# Substitutions in an antibody Fv against an ArsR family regulator

A lysine on one helix of the target stood out at this site, meeting the antibody's light chain through a salt bridge, a backbone hydrogen bond and side-chain packing all at once. The target was an ArsR family transcriptional regulator from Gammaproteobacteria.

Target sequence: MFALKGVLRADTQEKILIYLLTRESGYGSEIAAFYSVAVNPVQKQLARLESDGVVVSHLVGKVRVFQLNPRYPFLEPLKLLLKAALNAYPPALSQALLIKRTRPRQAGKPLVAARTTEE

Starting Fv: VH: QVQLVQSGAEVKKPGSSVKVSCKASGGTLSDDFVHWVRQAPGQGLEWMGIIFFPSGNVYYNQRFKGRVTITADESTSTAYMELSSLRSEDTAVYYCARTDGSEDSYKGMDVWGQGTLVTVSS VL: DIVMTQTPLSLSVTPGQPASISCRSSQSLDIDGLDGFLHWYLQKPGQSPQLLIYEDSNRFSGVPDRFSGSGSGTDFTLKISRVEAEDVGVYYCMQNLQILLTFGQGTKLEIK

The two are predicted to dock like this:
């Protein structure tokens, strides 16, 4: 899971960067839910990465959505490093990251009885 | 100001199920996280799980061995917690609480429901 | 699982005197140079819990400045500079470093 230990200080940083590399964008609770980790550490690392110019964000409604900063001077070397790390992951995790999620209907049940969204 | 209003007290027999509702009033939960926390009589707080309204994803405290199901209806800003295979040890006040998911910093569980007493007795 | 241990479990204070509640975690709540994963709640008699302090030391809206939170790593403290009658109840610390949130056992504050 933490393939870049020794280069990156935190596995939460790797998780965020890999998510944004593969999924193009994301917000704190979405990233936390994907990895089944607490949201507060993810939000704090996103804020640090933005402060340091590695990611940028914009509001979509009330939710702050992040992406890799296209003007980050080391973006292309960073992407290569992250792709190498991704290739070292267990296949199940790599596959889960590379499958682009559409808005899940899968909560699967009718909205009336439970659940999820859309729409 | 968002308020959370929970369903009323329930008396249940062992082996049955209970479903507690938690409805937002004076606002919505569309960008929020909703937690379920219980408190047995004279005891401390025990976290049961969370639903992430933006994604619909749920995470459970494994202590409950799959007996808890947390769901939500975004259109009505209502979260639900269902506890199955009830035992007398499940007698408790059940709280919902939210965390504002749109904030740049974590402000904890800043809004709590009034609590729902569930009594399990034979 | 991160175990949160509070001391004392019960505290009786003369009005106007200070009070101090300790919370210790089974592992450090400082990770990767980040902090702010320890929070405090008060449950007044017959009420739902309410947020007091978030992210180690920040007072929530409407919380009097006689309440202060401090600490780092595994050791955290809630202080009340002058206890008032309205401060009675049970105080809980809580960590959100892990997705499995855990509370301390609670500290009951009473007035002498």
């Amino acid at each position: 899971m933490f393939a870049l230990k020794g280069v990156l200080r935190a596995d939460t940083q790797e998780k965020i960067l890999i998510y944004l590399l593969t999924r193009e964008s994301g917000y704190g609770s979405e990233i936390a839910a994907f990895y089944s980790v607490a949201v507060n550490p993810v939000q704090k690392q996103l804020a640090r990465l933005e402060s340091d110019g590695v990611v940028v964000s914009h509001l979509v409604g009330k939710v702050r959505v992040f992406q890799l900063n296209p003007r980050y001077p080391f973006l292309e070397p960073l992407k290569l490093l992250l792709k190498a790390a991704l290739n070292a992951y267990p296949p199940a995790l790599s596959q889960a990251l590379l499958i682009k999620r559409t808005r899940p209907r899968q909560a699967g049940k009718p909205l009336v009885a439970a659940r999820t969204t859309e729409e | 100001q968002v308020q959370l209003v929970q369903s009323g007290a329930e008396v249940k027999k062992p082996g049955s199920s209970v479903k507690v509702s938690c409805k937002a009033s004076g606002g919505t939960l569309s960008d929020d996280f909703v937690h379920w926390v219980r408190q047995a009589p004279g005891q401390g707080l025990e976290w049961m799980g969370i639903i992430f309204f933006p994604s619909g994803n749920v995470y459970y405290n494994q202590r409950f061995k799959g007996r808890v199901t947390i769901t939500a209806d975004e259109s009505t800003s209502t979260a639900y917690m269902e506890l199955s295979s009830l035992r007398s040890e499940d007698t408790a006040v059940y709280y919902c609480a939210r965390t504002d998911g749109s904030e740049d910093s974590y402000k904890g569980m800043d809004v709590w429901g009034q609590g729902t007493l569930v009594t399990v007795s034979s | 699982d991160i175990v949160m241990t509070q001391t004392p479990l019960s505290l009786s204070v003369t009005p106007g005197q200070p009070a101090s509640i300790s919370c210790r975690s089974s592992q450090s709540l400082d990770i990767d140079g980040l902090d702010g994963f320890l929070h405090w709640y008060l449950q007044k008699p017959g009420q739902s819990p309410q947020l007091l302090i978030y992210e180690d030391s920040n007072r929530f809206s409407g919380v009097p400045d006689r309440f202060s939170g401090s600490g780092s790593g595994t050791d955290f403290t809630l202080k009340i500079s002058r206890v008032e009658a309205e401060d009675v109840g049970v105080y809980y610390c809580m960590q959100n470093l892990q997705i499995l949130l855990t509370f301390g056992q609670g500290t009951k504050l009473e007035i002498k």

All structures and binding outcomes described here were computed predictions, and none was measured. Antibody residues are marked heavy or light, all others belong to the target, and numbering runs sequentially along each chain.

In the starting design, which served as the first lead, light CDR-L1 lay along that lysine, K44, and its neighbours N40, P41, Q45 and R48. The heavy chain reached Y27, S29, A33 and V39, as well as the basic pair K62 and R64.

Mutant 1. In the light G33E mutant, the antibody's predicted hold on the target was far weaker. Light G33 in CDR-L1 had made a backbone hydrogen bond to R48, and with glutamate there the complex could not be modelled reliably. An acid near an arginine looks attractive, but glycine allows backbone shapes that other residues resist, and the loop may have needed that freedom.

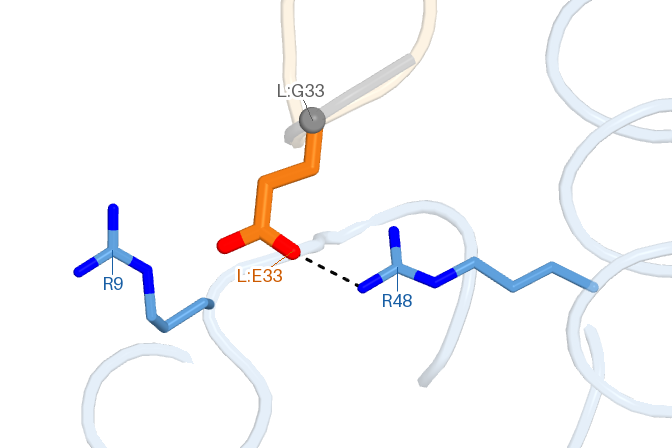
Light G33E near target R9 and R48, with the old side chain in gray, the new one in orange and target residues in blue. In every panel, a dashed line is a polar contact in that particular model; only those that persist from model to model count as bonds in the text.

Mutant 2. Compared with the current lead, the antibody carrying light D35Y + light Q98G showed a large loss of predicted affinity. Light D35 had formed a backbone hydrogen bond to K44, while light Q98 in CDR-L3 had only grazed A38. No dependable binding arrangement emerged, and the loss could not be divided between the substitutions.

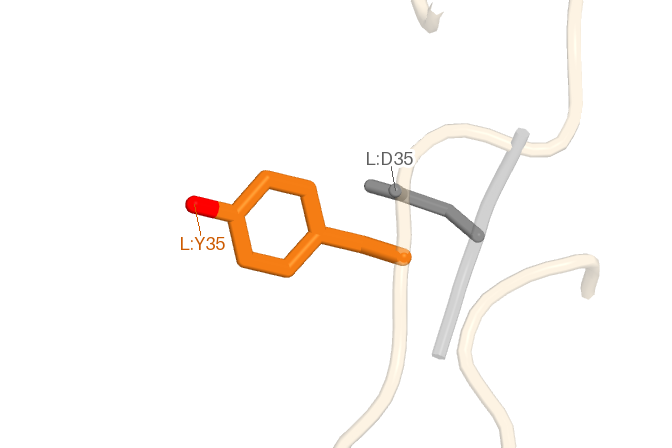
Light D35Y, with no target residue close enough to be drawn.

Mutant 3. The heavy F33M + heavy S55D mutant was set against the current lead, and its computed binding was inferior. Heavy F33 in CDR-H1 had rested against S29 and V39, and heavy S55 in CDR-H2 had scarcely reached A33. The mutant's placement on the target was too uncertain to show what either new side chain did.

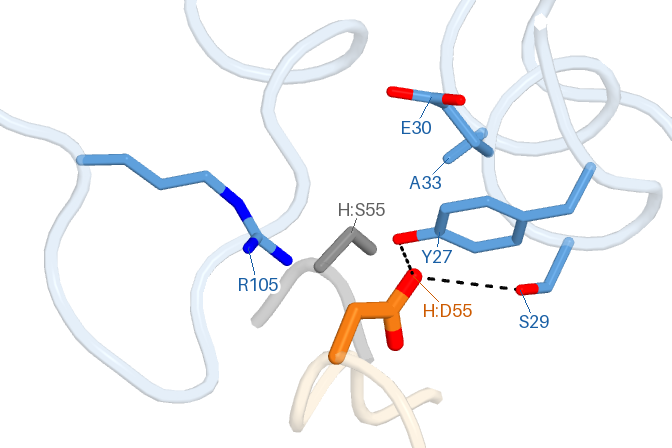
Heavy S55D with target Y27, S29, E30, A33 and R105.

Mutant 4. When light D32T + light G33D was introduced into the current lead, predicted binding was weakened. Both original residues had made backbone hydrogen bonds to R48, and light D32 had also leaned on A10. The new contacts could not be assigned with confidence. Another loss on replacing light G33 fitted a need for glycine, although the threonine may have contributed.

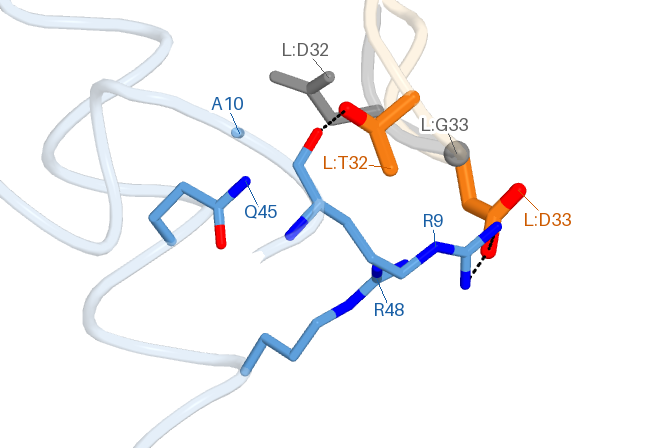
Light D32T + light G33D with target R9, A10, Q45 and R48.

Mutant 5. The computed verdict on light Q98A was greatly reduced binding. The glutamine had made only glancing contact with A38, and the alanine mutant gave no trustworthy model of the complex. So small a contact did not explain so large a loss. The glutamine may instead have supported the shape of CDR-L3.

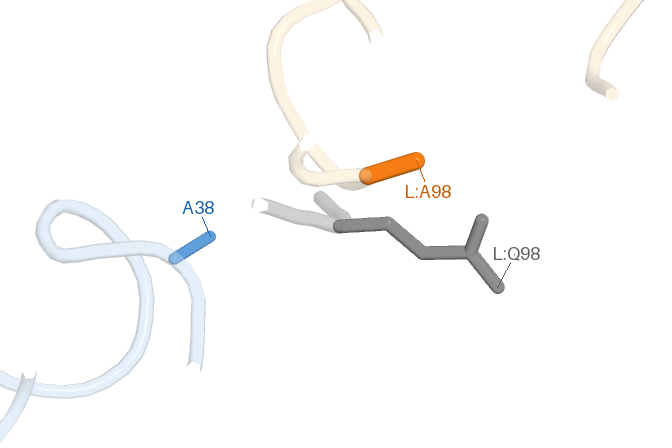
Light Q98A beside target A38.

Mutant 6. With heavy S102D, the antibody's grip on the target was predicted to be much weaker. Heavy S102 in CDR-H3 had lain against K62, so an aspartate might have been expected to form a salt bridge. Yet the mutant could not be placed convincingly, and the contacts offered no reason. The starting design remained the current lead.

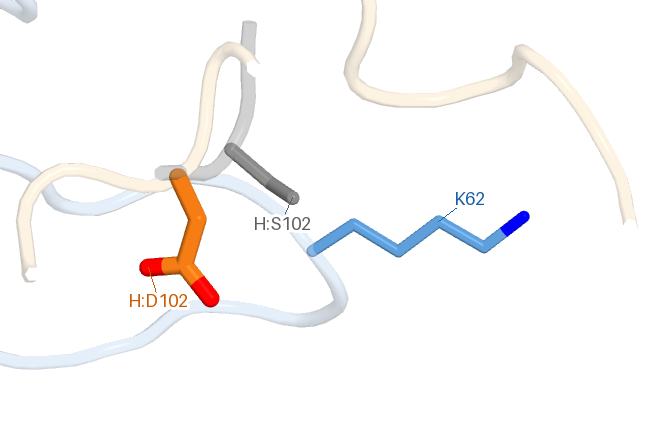
Heavy S102D beside target K62.

Mutant 7. Relative to the current lead, the antibody carrying heavy D31Y + heavy G108D showed a large gain in predicted affinity. Heavy D31 in CDR-H1 had only brushed K62 and V63, whereas the tyrosine settled against both and against Y27. Heavy position 108 in CDR-H3 had no lasting target contact before or after. The antibody also shifted, bringing heavy F52 against Y27 and E30 and heavy D100 into a salt bridge with K62. The broad ring plausibly covered surface that aspartate could not, but an indirect contribution from heavy D108 could not be excluded. Both substitutions were carried forward.

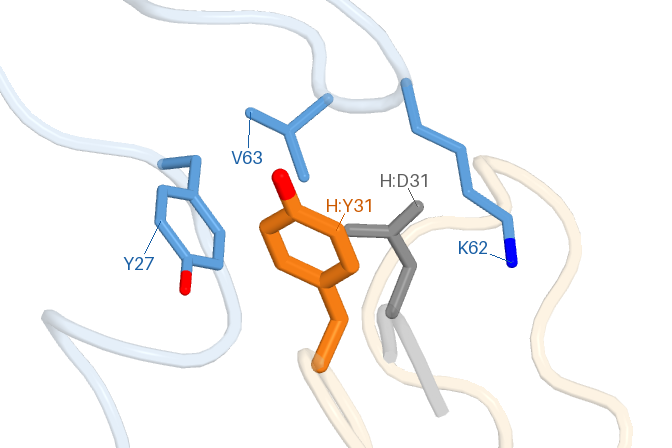
Heavy D31Y with target Y27, K62 and V63.

Mutant 8. Set against the current lead, the light I31E mutant was superior in modelled binding. The CDR-L1 isoleucine had found no steady partner, while glutamate lay against A10 and hydrogen bonded to T12. Next door, light D32 gained salt bridges with R9 and R48 and a hydrogen bond to Q13. Heavy Y31 lost its contact with Y27, and light G33 its backbone bond to R48. This polar, arginine-rich edge appeared to suit a hydrogen bond acceptor better than a hydrocarbon, and the mutant became the current lead.

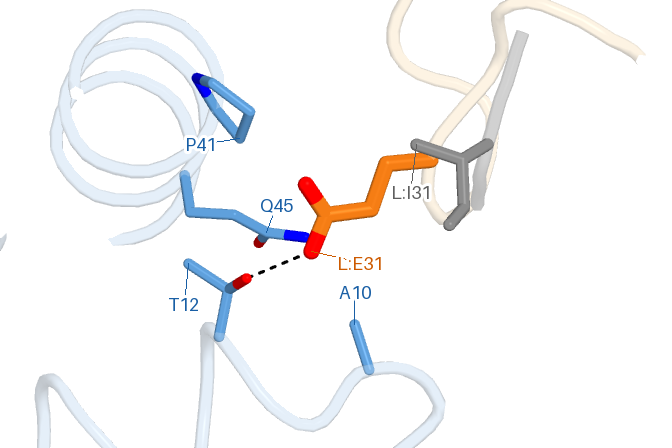
Light I31E with target A10, T12, P41 and Q45.

Mutant 9. When light L34W was placed in the current lead, computed binding was severely weakened. The CDR-L1 leucine had nestled among K44, Q45 and R48, whose long side chains offer nonpolar stems beneath their polar tips. With tryptophan, no credible complex was obtained, perhaps because its double ring was too large for the space.

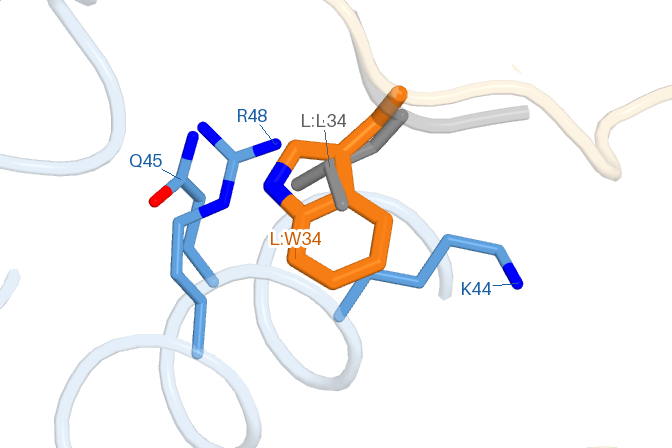
Light L34W with target K44, Q45 and R48.

Mutant 10. The predicted verdict on heavy F33M + heavy T99Q was improved binding. Methionine kept the phenylalanine's contacts with S29 and V39. In CDR-H3, heavy T99 had made no consistent contact, but the longer glutamine reached V39 and hydrogen bonded to N40. As the antibody shifted, heavy Y31 regained Y27, and heavy F52 moved from Y27, S29 and E30 to A32 and V39. The new amide contact was a plausible source of the gain, though neither substitution was tried alone. Both were kept, including the heavy F33M that had been part of a losing pair in mutant 3.

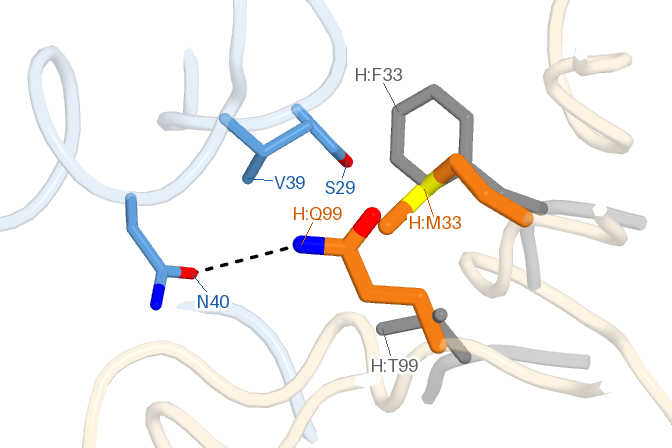
Heavy F33M + heavy T99Q with target S29, V39 and N40.

Mutant 11. In the heavy Y106D + light L34F mutant, the modelled hold on the target was about the same. Heavy Y106 in CDR-H3 had made a backbone hydrogen bond to N40 and lain across Q43 and K44, and aspartate retained none of this. Light F34 kept the leucine's contacts with K44, Q45 and R48, while light N96 gained a hydrogen bond to N40. Gains and losses may have cancelled, and the current lead was retained.

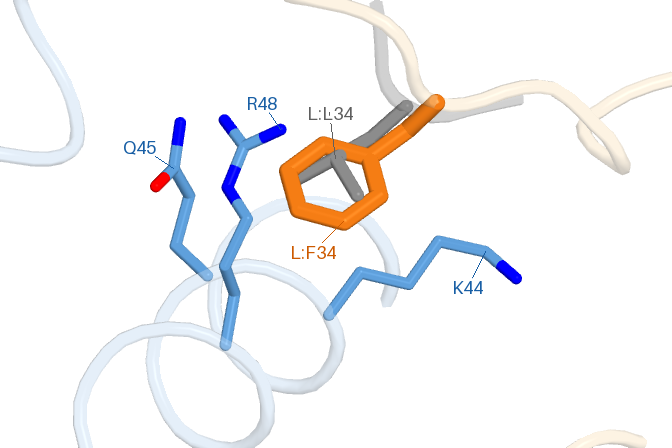
Light L34F with target K44, Q45 and R48.

Mutant 12. In comparison with the current lead, the antibody carrying light D32W + light Q98V lost predicted affinity. Tryptophan preserved the A10 contact and the backbone bond to R48, and it also lay against R9 and hydrogen bonded to that residue's backbone. However, the aspartate's salt bridge with R48 was gone. Light V98, like the glutamine, only skimmed A38. The missing charge could explain the loss, but so could replacing light Q98, given mutant 5.

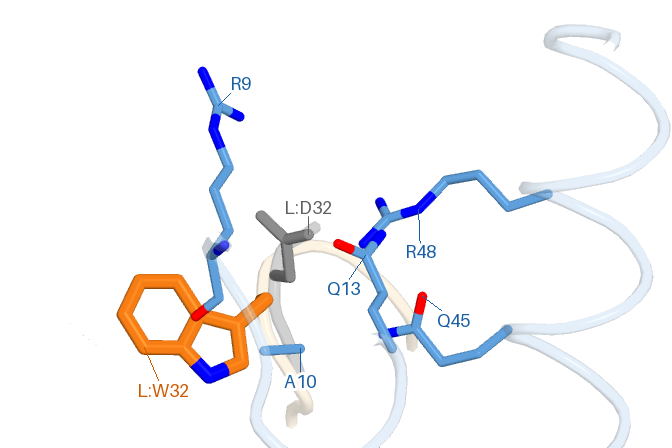
Light D32W with target R9, A10, Q13, Q45 and R48.

Mutant 13. The heavy S55T + heavy N57S mutant was weighed against the current lead, and its predicted binding was practically indistinguishable. Within CDR-H2, threonine sat against E30 and A33, where serine had only brushed A33 and R105, and heavy P54 gained contact with Y27. Shortening heavy N57 gave up its hydrogen bond to the A33 backbone and most of its contact with that residue. The trade appeared even, and neither substitution was kept.

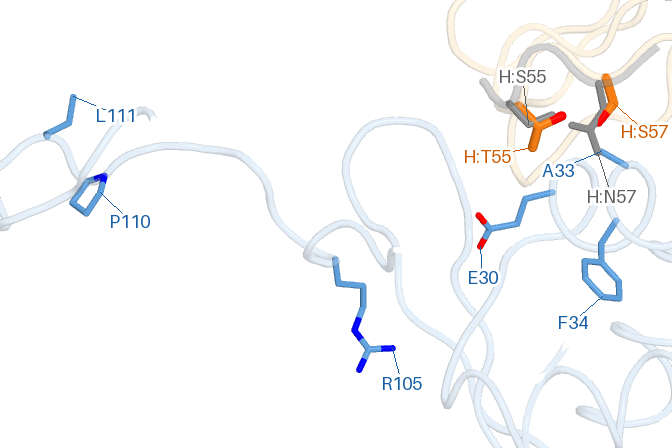
Heavy S55T + heavy N57S with target E30, A33, F34, R105, P110 and L111.

Mutant 14. When heavy S55Y + heavy S102E was introduced into the current lead, computed binding was left essentially unchanged. Both serines had made only marginal contacts. The tyrosine hydrogen bonded to Y19 and R23 and pressed against E30, A33, F34 and R101, while the glutamate lay along K62. The antibody shifted, adding a backbone hydrogen bond between heavy Y31 and S29, a hydrogen bond between heavy N57 and S36, and contact between heavy T71 and P110. These richer contacts did not explain the flat outcome, and the current lead stayed in place.

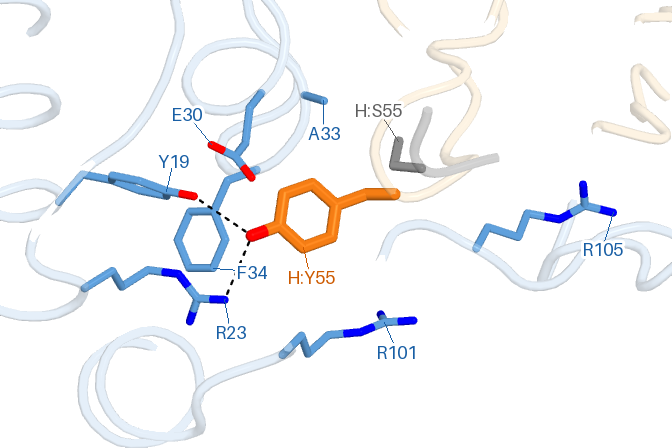
Heavy S55Y with target Y19, R23, E30, A33, F34, R101 and R105.

Mutant 15. The modelled verdict on heavy P54W + light F37E was reduced binding. Light F37 in CDR-L1 had covered N40, P41 and K44. Glutamate stayed against N40, hydrogen bonded to it and formed a salt bridge with K44, but lost P41. Heavy W54 in CDR-H2 met S29, replacing the proline's faint contacts with Y27, P104 and R105. Elsewhere, heavy G101 gained a backbone hydrogen bond to Q43, and N40 gained contact with heavy Y106 and a hydrogen bond to light E55 while losing light N96. The new polar bonds may not have repaid the loss of the aromatic ring, the proline's rigidity, or both.

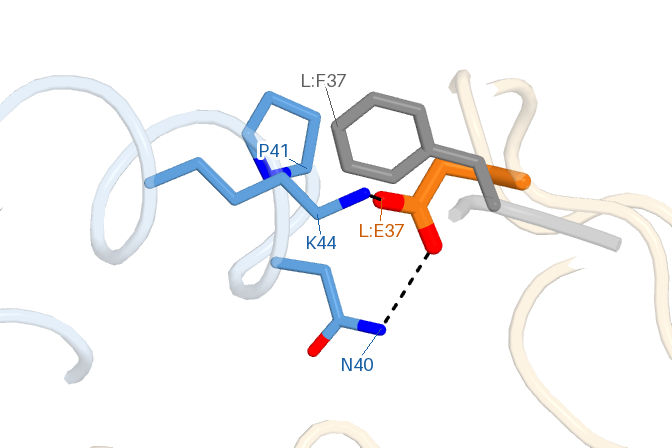
Light F37E with target N40, P41 and K44.

The best design overall was mutant 10, which carried heavy D31Y + heavy F33M + heavy T99Q + heavy G108D + light I31E. Its interface was modelled with confidence, and its predicted binding was far better than that of the start.

Final Fv: VH: QVQLVQSGAEVKKPGSSVKVSCKASGGTLSYDMVHWVRQAPGQGLEWMGIIFFPSGNVYYNQRFKGRVTITADESTSTAYMELSSLRSEDTAVYYCARQDGSEDSYKDMDVWGQGTLVTVSS VL: DIVMTQTPLSLSVTPGQPASISCRSSQSLDEDGLDGFLHWYLQKPGQSPQLLIYEDSNRFSGVPDRFSGSGSGTDFTLKISRVEAEDVGVYYCMQNLQILLTFGQGTKLEIK

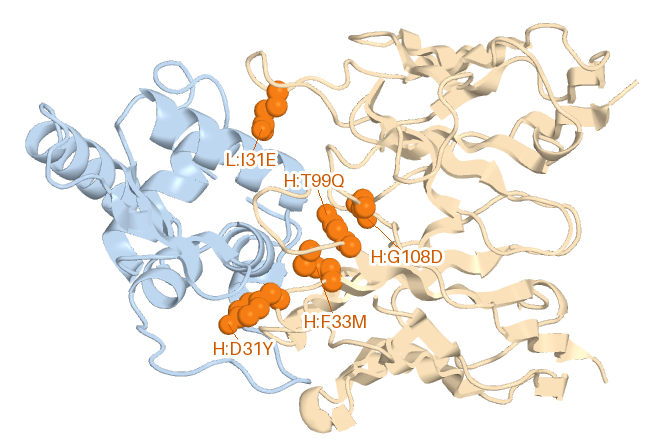
The whole final complex, with the target in pale blue, the antibody in pale orange and side chains that differ from the start as orange spheres.

On the light chain, the predictions favored nonpolar side chains against the helix bearing K44, flanked by acids. Light L34 and light F37 supplied the packing, light E55 and light D32 paired with K44 and R48 respectively, and light E31 hydrogen bonded to T12. On the heavy chain, they favored an aromatic ring at position 31 against Y27, K62 and V63, hydrophobic residues at 33 and 52 around V39, and a long amide at 99 reaching N40. Heavy D32 and heavy D100 answered the charge of K62. The heavy-chain gains came in pairs, so heavy Y31 is best kept with heavy D108, and heavy M33 with heavy Q99.

The predictions disfavored replacing light G33 or light Q98, tryptophan at light 34, and aspartate at heavy 102. Less certainly, since the evidence came from paired substitutions, they disfavored giving up the acid at light 32, the ring at light 37 or the proline at heavy 54. They did not reward adding an acid merely because a basic residue was near, and extra contacts around heavy 55 brought no net predicted gain in the pairs tried.